# Nanobody substitutions against a putative Se/S carrier protein-like domain-containing protein from Bacillota

Target sequence: MGKPMIMVNSITYAMKGRDILFSHGIKSYVERTPRGNEIGGCGYSIYVPERTDEAEKILTDMGIKILGRAERDGIS

Starting nanobody, numbered sequentially along the chain: QVKLEESGGGLVQAGGSLRLSCAASERTSKIKTMAWFRQAPGAEREFVAVINLSSGTTYYADSVKGRFTISRDNAKVTVYLQMNNLKREDTAVYFCAVTTYKLLLKEPEFYAYWGQGTQVTVSS

Co-folded model of the target and the binder:
């Protein structure tokens, strides 16, 4: 089972989202959206190892458009 | 071309429960996720829940989390929405939708095929 990642519209928004989460004490990482589908070109996601639902709410409240969730397929 | 049939809507008292069903007209490996959306009169279509048919992974709108459960039937391209502790705010036409993307998508524009909708009315 893949861990959820928060999908956003661009690398710029992914980096902004990561910075917002850092300021709220939430560790996160910018990653390309997992293999399988692209929506409007290359996709980027924010991997939040813990507190994904809380992180999504913070990002939404701060004006980051969230496209959905992606599953982190096993790296194998 | 995929056709979707929703069922299970109706009138229910606040605090009650309903179970919606959505069946795809044909079994095809191209359908990857199935979702429920809803639309109240005069409002925009709102994301409710989505499930990945292969992994069973789910994603819910914040407003329904803990009350609604989306599930799938592994033998068919069929999903269910168990709606518990219904509130007046849940009154809407509920639409089933499918996409060929594996992603758990909140935006209606990503969904290729839609059902006609089933009315859910929650009375006080």
């Amino acid at each position: 089972m893949g861990k959820p990642m928060i999908m956003v519209n661009s690398i710029t928004y992914a980096m902004k989202g990561r910075d917002i989460l850092f300021s709220h004490g939430i560790k996160s990482y910018v990653e390309r959206t997992p293999r399988g589908n692209e929506i409007g070109g290359c996709g980027y996601s924010i991997y939040v190892p813990e507190r994904t639902d809380e992180a999504e709410k913070i990002l939404t409240d701060m004006g980051i458009k969230i496209l959905g969730r992606a599953e982190r397929d096993g790296i194998s | 071309q995929v056709k979707l049939e929703e069922s299970g809507g109706g009138l229910v008292q606040a605090g009650g429960s309903l179970r919606l069903s959505c069946a795809a007209s044909e079994r095809t490996s191209k359908i990857k996720t199935m979702a429920w959306f809803r639309q109240a009169p005069g409002a925009e279509r709102e994301f409710v829940a989505v499930i990945n048919l292969s992994s069973g992974t789910t994603y819910y709108a914040d407003s329904v989390k803990g009350r609604f459960t989306i599930s799938r039937d592994n033998a068919k391209v069929t999903v269910y929405l168990q709606m518990n502790n219904l509130k007046r705010e849940d009154t809407a036409v509920y639409f089933c939708a499918v996409t060929t993307y594996k992603l758990l998508l909140k935006e209606p524009e990503f969904y290729a095929y839609w059902g006609q909708g089933t009315q859910v009315t929650v009375s006080s």

All structures and shifts in binding described here are computational predictions, untested by experiment.

## F110→W

The first candidate, F110→W in CDR3, leaves the modelled interaction essentially unchanged. Phenylalanine only grazes target I39, and the larger tryptophan rests against it to no evident benefit. The starting design remains the running best.

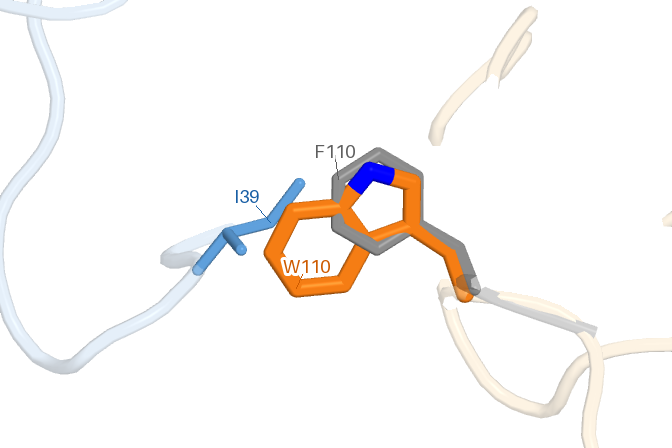
F110→W beside target I39, with the old side chain gray, the new one orange and target residues blue. The close-ups each come from a single predicted structure, whose polar contacts are dashed; the text follows the consensus of the predictions, so the two can differ.

## Y101→L and L103→F

With Y101→L and L103→F in CDR3, the modelled interaction gets stronger. Position 101 trades contact with target N37 for E38. F103 keeps the leucine's contacts with target M7, I39 and A70 and also reaches T33. A broader ring plausibly covers this largely nonpolar patch better, though neither substitution can be credited alone. Both enter the running best, despite binder K65 now lying near the like-charged target R69.

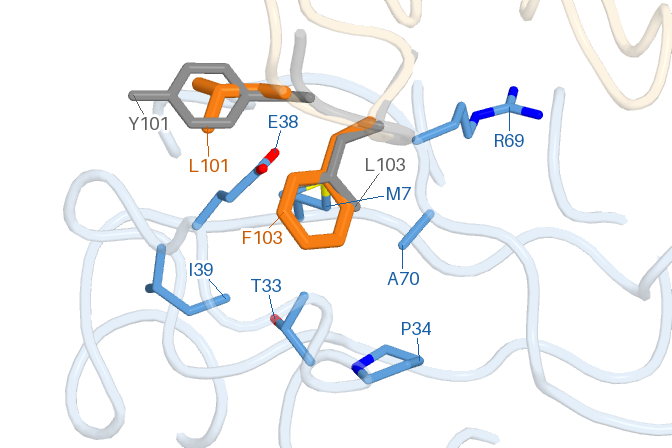
Y101→L and L103→F among target M7, T33, E38, I39 and A70.

## T100→V and L105→K

Combining T100→V and L105→K in CDR3 weakens the modelled interaction. Neither residue at 100 steadily touches the target. K105 still meets target M7, but brings a charge to a hydrophobic contact, a possible cost. Binder S55 and T57 also lose contacts with target E71. The pair is dropped.

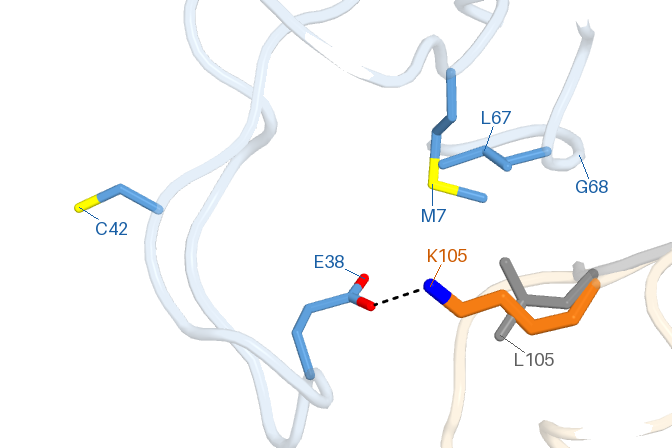
L105→K near target M7, E38 and L67.

## Y59→M and F110→L

The modelled interaction becomes far weaker with Y59→M in CDR2 and F110→L, and both are discarded. Y59 hydrogen-bonds to target E56 and lies against G68 and R69, while F110 here contacts target L67. The candidate cannot be placed reliably, so its contacts are unknown, but it lacks both rings and the tyrosine hydroxyl.

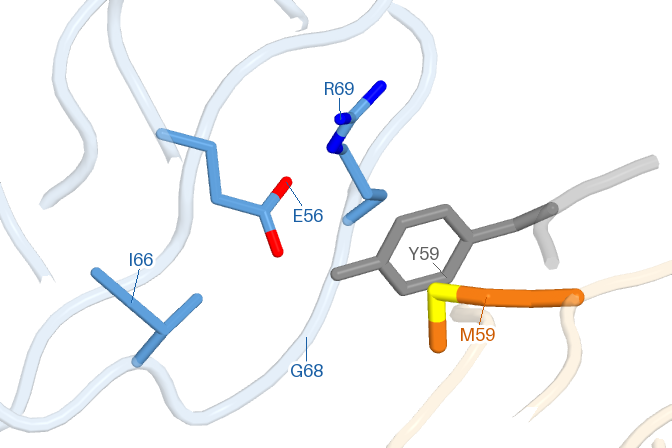
Y59→M with target E56, G68 and R69.

## N52→R

On its own, N52→R in CDR2 strengthens the modelled interaction. Asparagine only brushes target E71, whereas the longer, positive arginine lies against it and forms a salt bridge. This apparently outweighs the contacts that binder S55 and T57 lose with the same glutamate. R52 joins the running best.

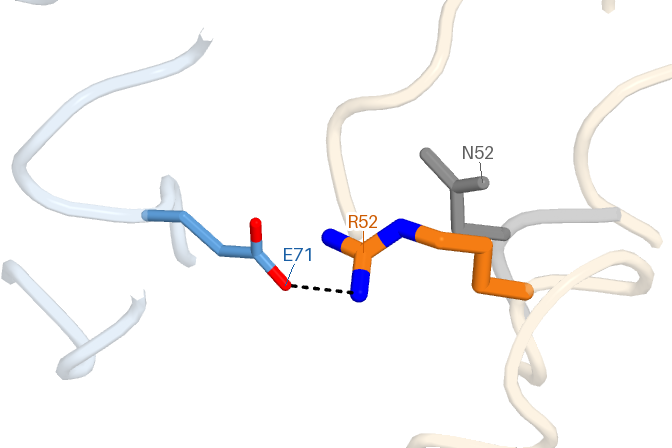
N52→R next to target E71.

## K102→N and K106→S

Together, K102→N and K106→S in CDR3 make little difference to the modelled interaction. Position 102 loses faint contacts with target R35 and I75. Serine at 106 gives up the salt bridge to target E56 but hydrogen-bonds to the backbone of I66, L67 and G68, and the main-chain bond to L67 persists. Binder E107 and F110 also gain contact with target L67, so gains may offset losses. The running best keeps both lysines.

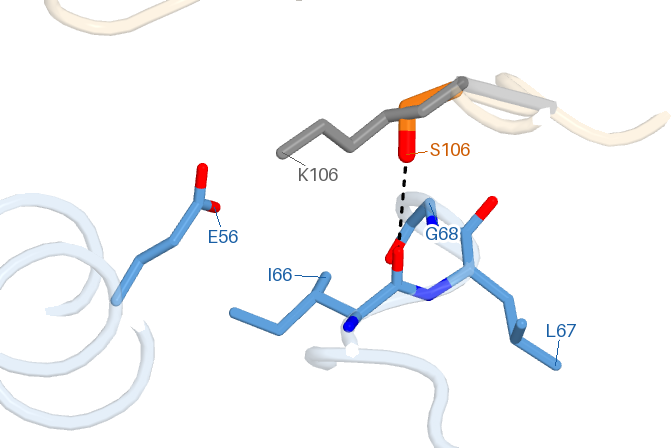
K106→S alongside target E56, I66, L67 and G68.

## F103→M and L105→V

F103→M with L105→V yields a much weaker modelled interaction and no dependable binding geometry. In the running best, F103 spans target M7, T33, R35, I39 and A70, and L105 also touches M7. A flexible methionine and a shorter valine may cover this surface poorly, although their effects cannot be separated. Neither is retained.

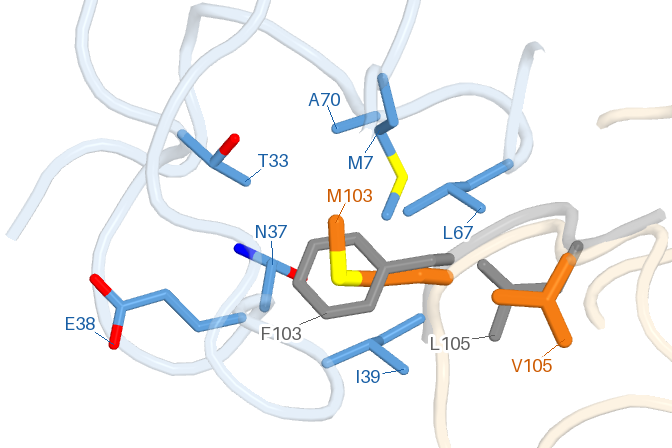
F103→M and L105→V near target M7, T33, I39 and A70.

## T33→A and S55→I

The modelled interaction strengthens with T33→A in CDR1 and S55→I in CDR2. Binder position 33 has no stable target contact before or after. Unlike serine, I55 lightly touches target E71 and I75, but binder R52 loses its salt bridge to E71. These contacts do not readily explain the gain. Both substitutions are carried forward.

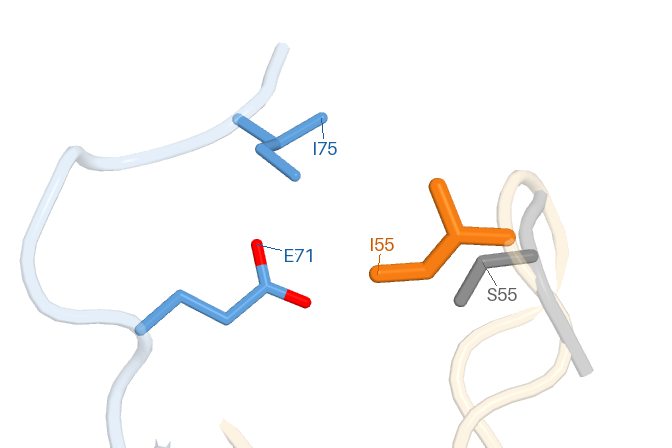
S55→I beside target E71 and I75.

## T57→S

T57→S in CDR2 has no appreciable effect on the modelled interaction. Threonine skims target M1 and E71, while serine hydrogen-bonds to E71. The new bond may merely replace bonds to water. The running best keeps T57.

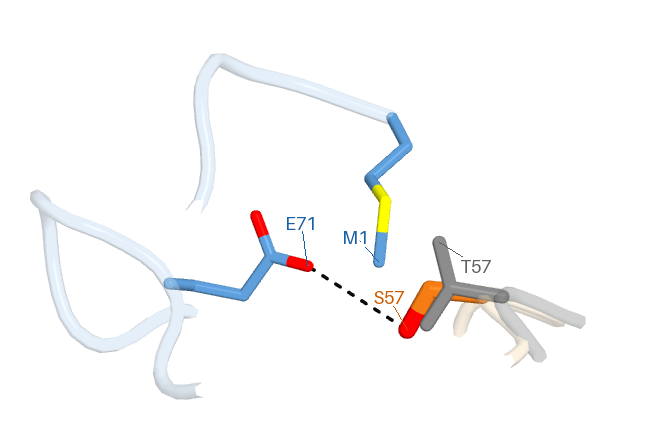
T57→S with target M1 and E71.

## L53→W and T57→S

Pairing L53→W in CDR2 with T57→S also holds the modelled interaction level. S57 again hydrogen-bonds to target E71, and neither leucine nor tryptophan at 53 engages the target consistently. The extra bulk appears tolerated but unused, and the running best stands.

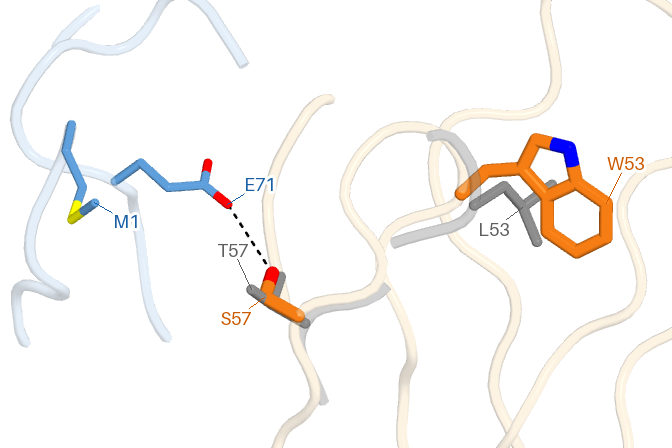
L53→W and T57→S, shown with target M1 and E71.

## T57→S and F110→Y

For T57→S with F110→Y, the modelled interaction stays about the same. S57 now only grazes target E71. Position 110 exchanges firm contact with target I39 for light contact with I39 and L67, while binder I55 gains target S76. Position 110 seems to accept different aromatic rings, but neither substitution is adopted.

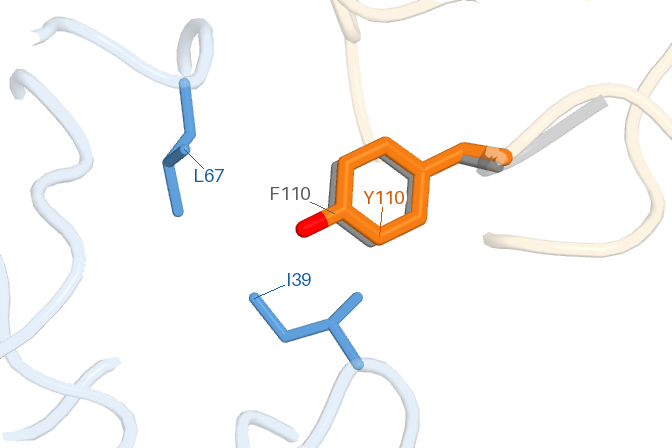
F110→Y near target I39 and L67.

## I55→A and F103→Y

A weaker modelled interaction follows from I55→A and F103→Y. Alanine loses the light contacts with target E71 and I75. Y103 hydrogen-bonds to the backbone of target P34 and G36 but no longer rests on R35. Binder L101 loses target E38, while binder R52 regains its salt bridge to E71. The added polar bonds seem not to repay the lost packing, and the pair is set aside.

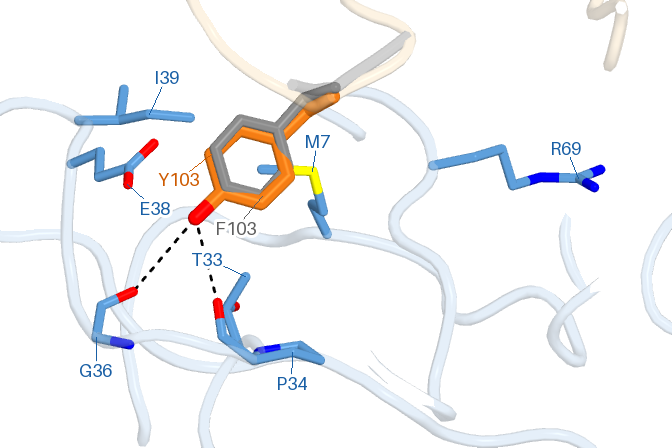
F103→Y among target M7, T33, P34, G36 and I39.

## R52→K and F110→V

R52→K and F110→V sharply weaken the modelled interaction. Lysine forms a salt bridge with target E71, where arginine by now only brushes I75. However, the small V110 loses target I39, and binder F103 loses target R35. Lost packing is a plausible cause, though the lysine may contribute. The running best is unchanged.

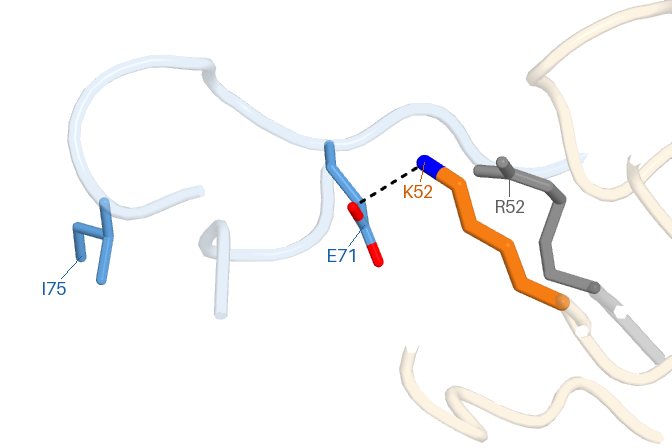
R52→K with target E71 and I75.

## F103→Y and L104→F

When F103→Y accompanies L104→F in CDR3, the modelled interaction is far weaker and no trustworthy placement emerges. L104 ordinarily lies against target R69 and hydrogen-bonds to it backbone to backbone. Y103 still allowed a defined complex when paired with A55, which suggests, without proving, that the ring at 104 fits poorly. Both are rejected.

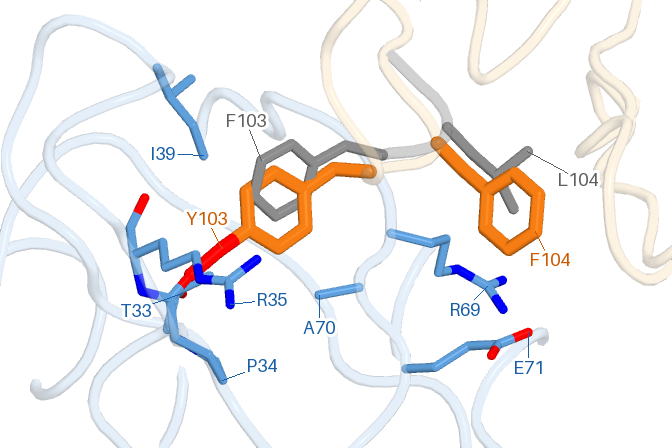
F103→Y and L104→F near target T33, R35, I39, R69 and A70.

## I55→F and Y59→R

The modelled interaction weakens greatly under I55→F and Y59→R, leaving the candidate's position uncertain. Phenylalanine adds bulk where isoleucine just reaches target E71 and I75. Arginine could in principle pair with target E56, but it replaces the ring lying on G68 and R69 and may repel R69. Either substitution could be responsible, and neither is kept.

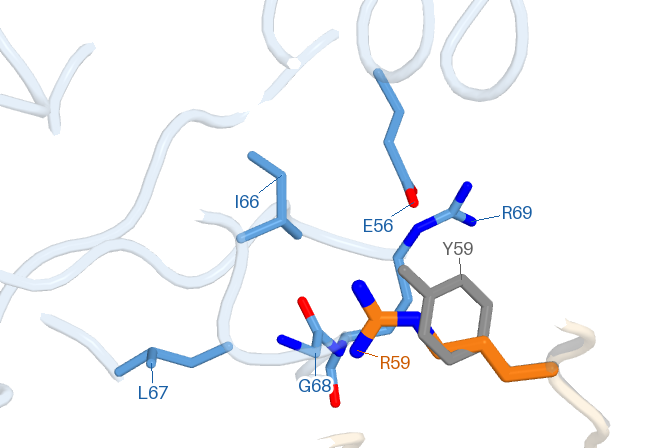
Y59→R laid onto the earlier design's pose, with target E56, G68 and R69.

## L104→I

L104→I alone makes the modelled interaction much weaker. Isoleucine preserves both the backbone bond and the packing with target R69, yet binder Y59, K106 and F110 lose contact with target G68, I66 and I39, respectively. Branching closer to the backbone may shift the loop and disturb its neighbours. L104 stays.

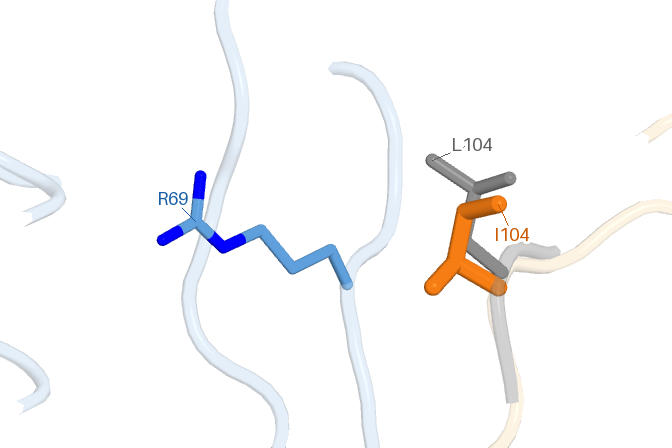
L104→I against target R69.

## R52→N and L105→I

With R52→N and L105→I, the modelled interaction is far weaker. The restored asparagine loses arginine's slight contact with target I75, and I105 leaves target M7 for glancing contacts with I39, L67 and G68. Both may matter, since arginine outperformed asparagine earlier and isoleucine has a different shape from leucine. The pair is not carried forward.

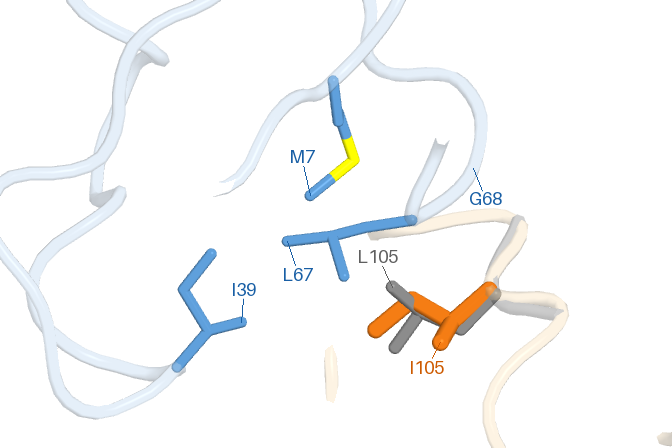
L105→I among target M7, I39, L67 and G68.

## The resulting design

The best design overall carries T33→A, N52→R, S55→I, Y101→L and L103→F. Its modelled interaction is far stronger than that of the starting nanobody, and its interface is predicted with moderate confidence.

Final sequence: QVKLEESGGGLVQAGGSLRLSCAASERTSKIKAMAWFRQAPGAEREFVAVIRLSIGTTYYADSVKGRFTISRDNAKVTVYLQMNNLKREDTAVYFCAVTTLKFLLKEPEFYAYWGQGTQVTVSS

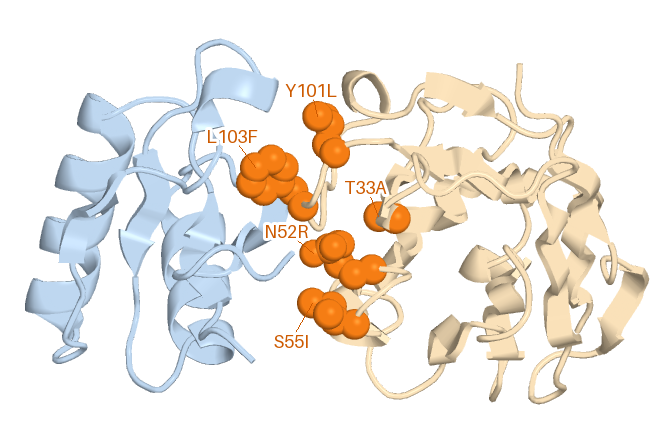
The final complex, with the target pale blue, the binder pale orange and side chains that differ from the start as orange spheres.

## What the predictions favor

The predictions favor a hydrophobic CDR3 covering the surface around target M7 and I39. In the binder, this means phenylalanine at 103, leucine at 105 against target M7, leucine at 101 against target E38, and an aromatic ring at 110 near target I39. These preferences rest mostly on paired substitutions. The clearest single requirement is leucine at 104, where even isoleucine is costly.

Binder L104 and K106 hold the loop to target R69 and L67 through backbone hydrogen bonds, and the lysine side chain at 106 appears replaceable. In CDR2, the predictions favor tyrosine at 59, bonded to target E56 and lying over G68 and R69. They also favor arginine at 52, although its salt bridge does not persist, and, more tentatively, isoleucine at 55.

Substitutions to avoid are those that branch close to the backbone at 104 or 105, put a charge at 105, or remove the rings at 59, 103 or 110. An extra hydrogen bond or salt bridge is no guarantee of stronger predicted binding, especially when packing is lost with it.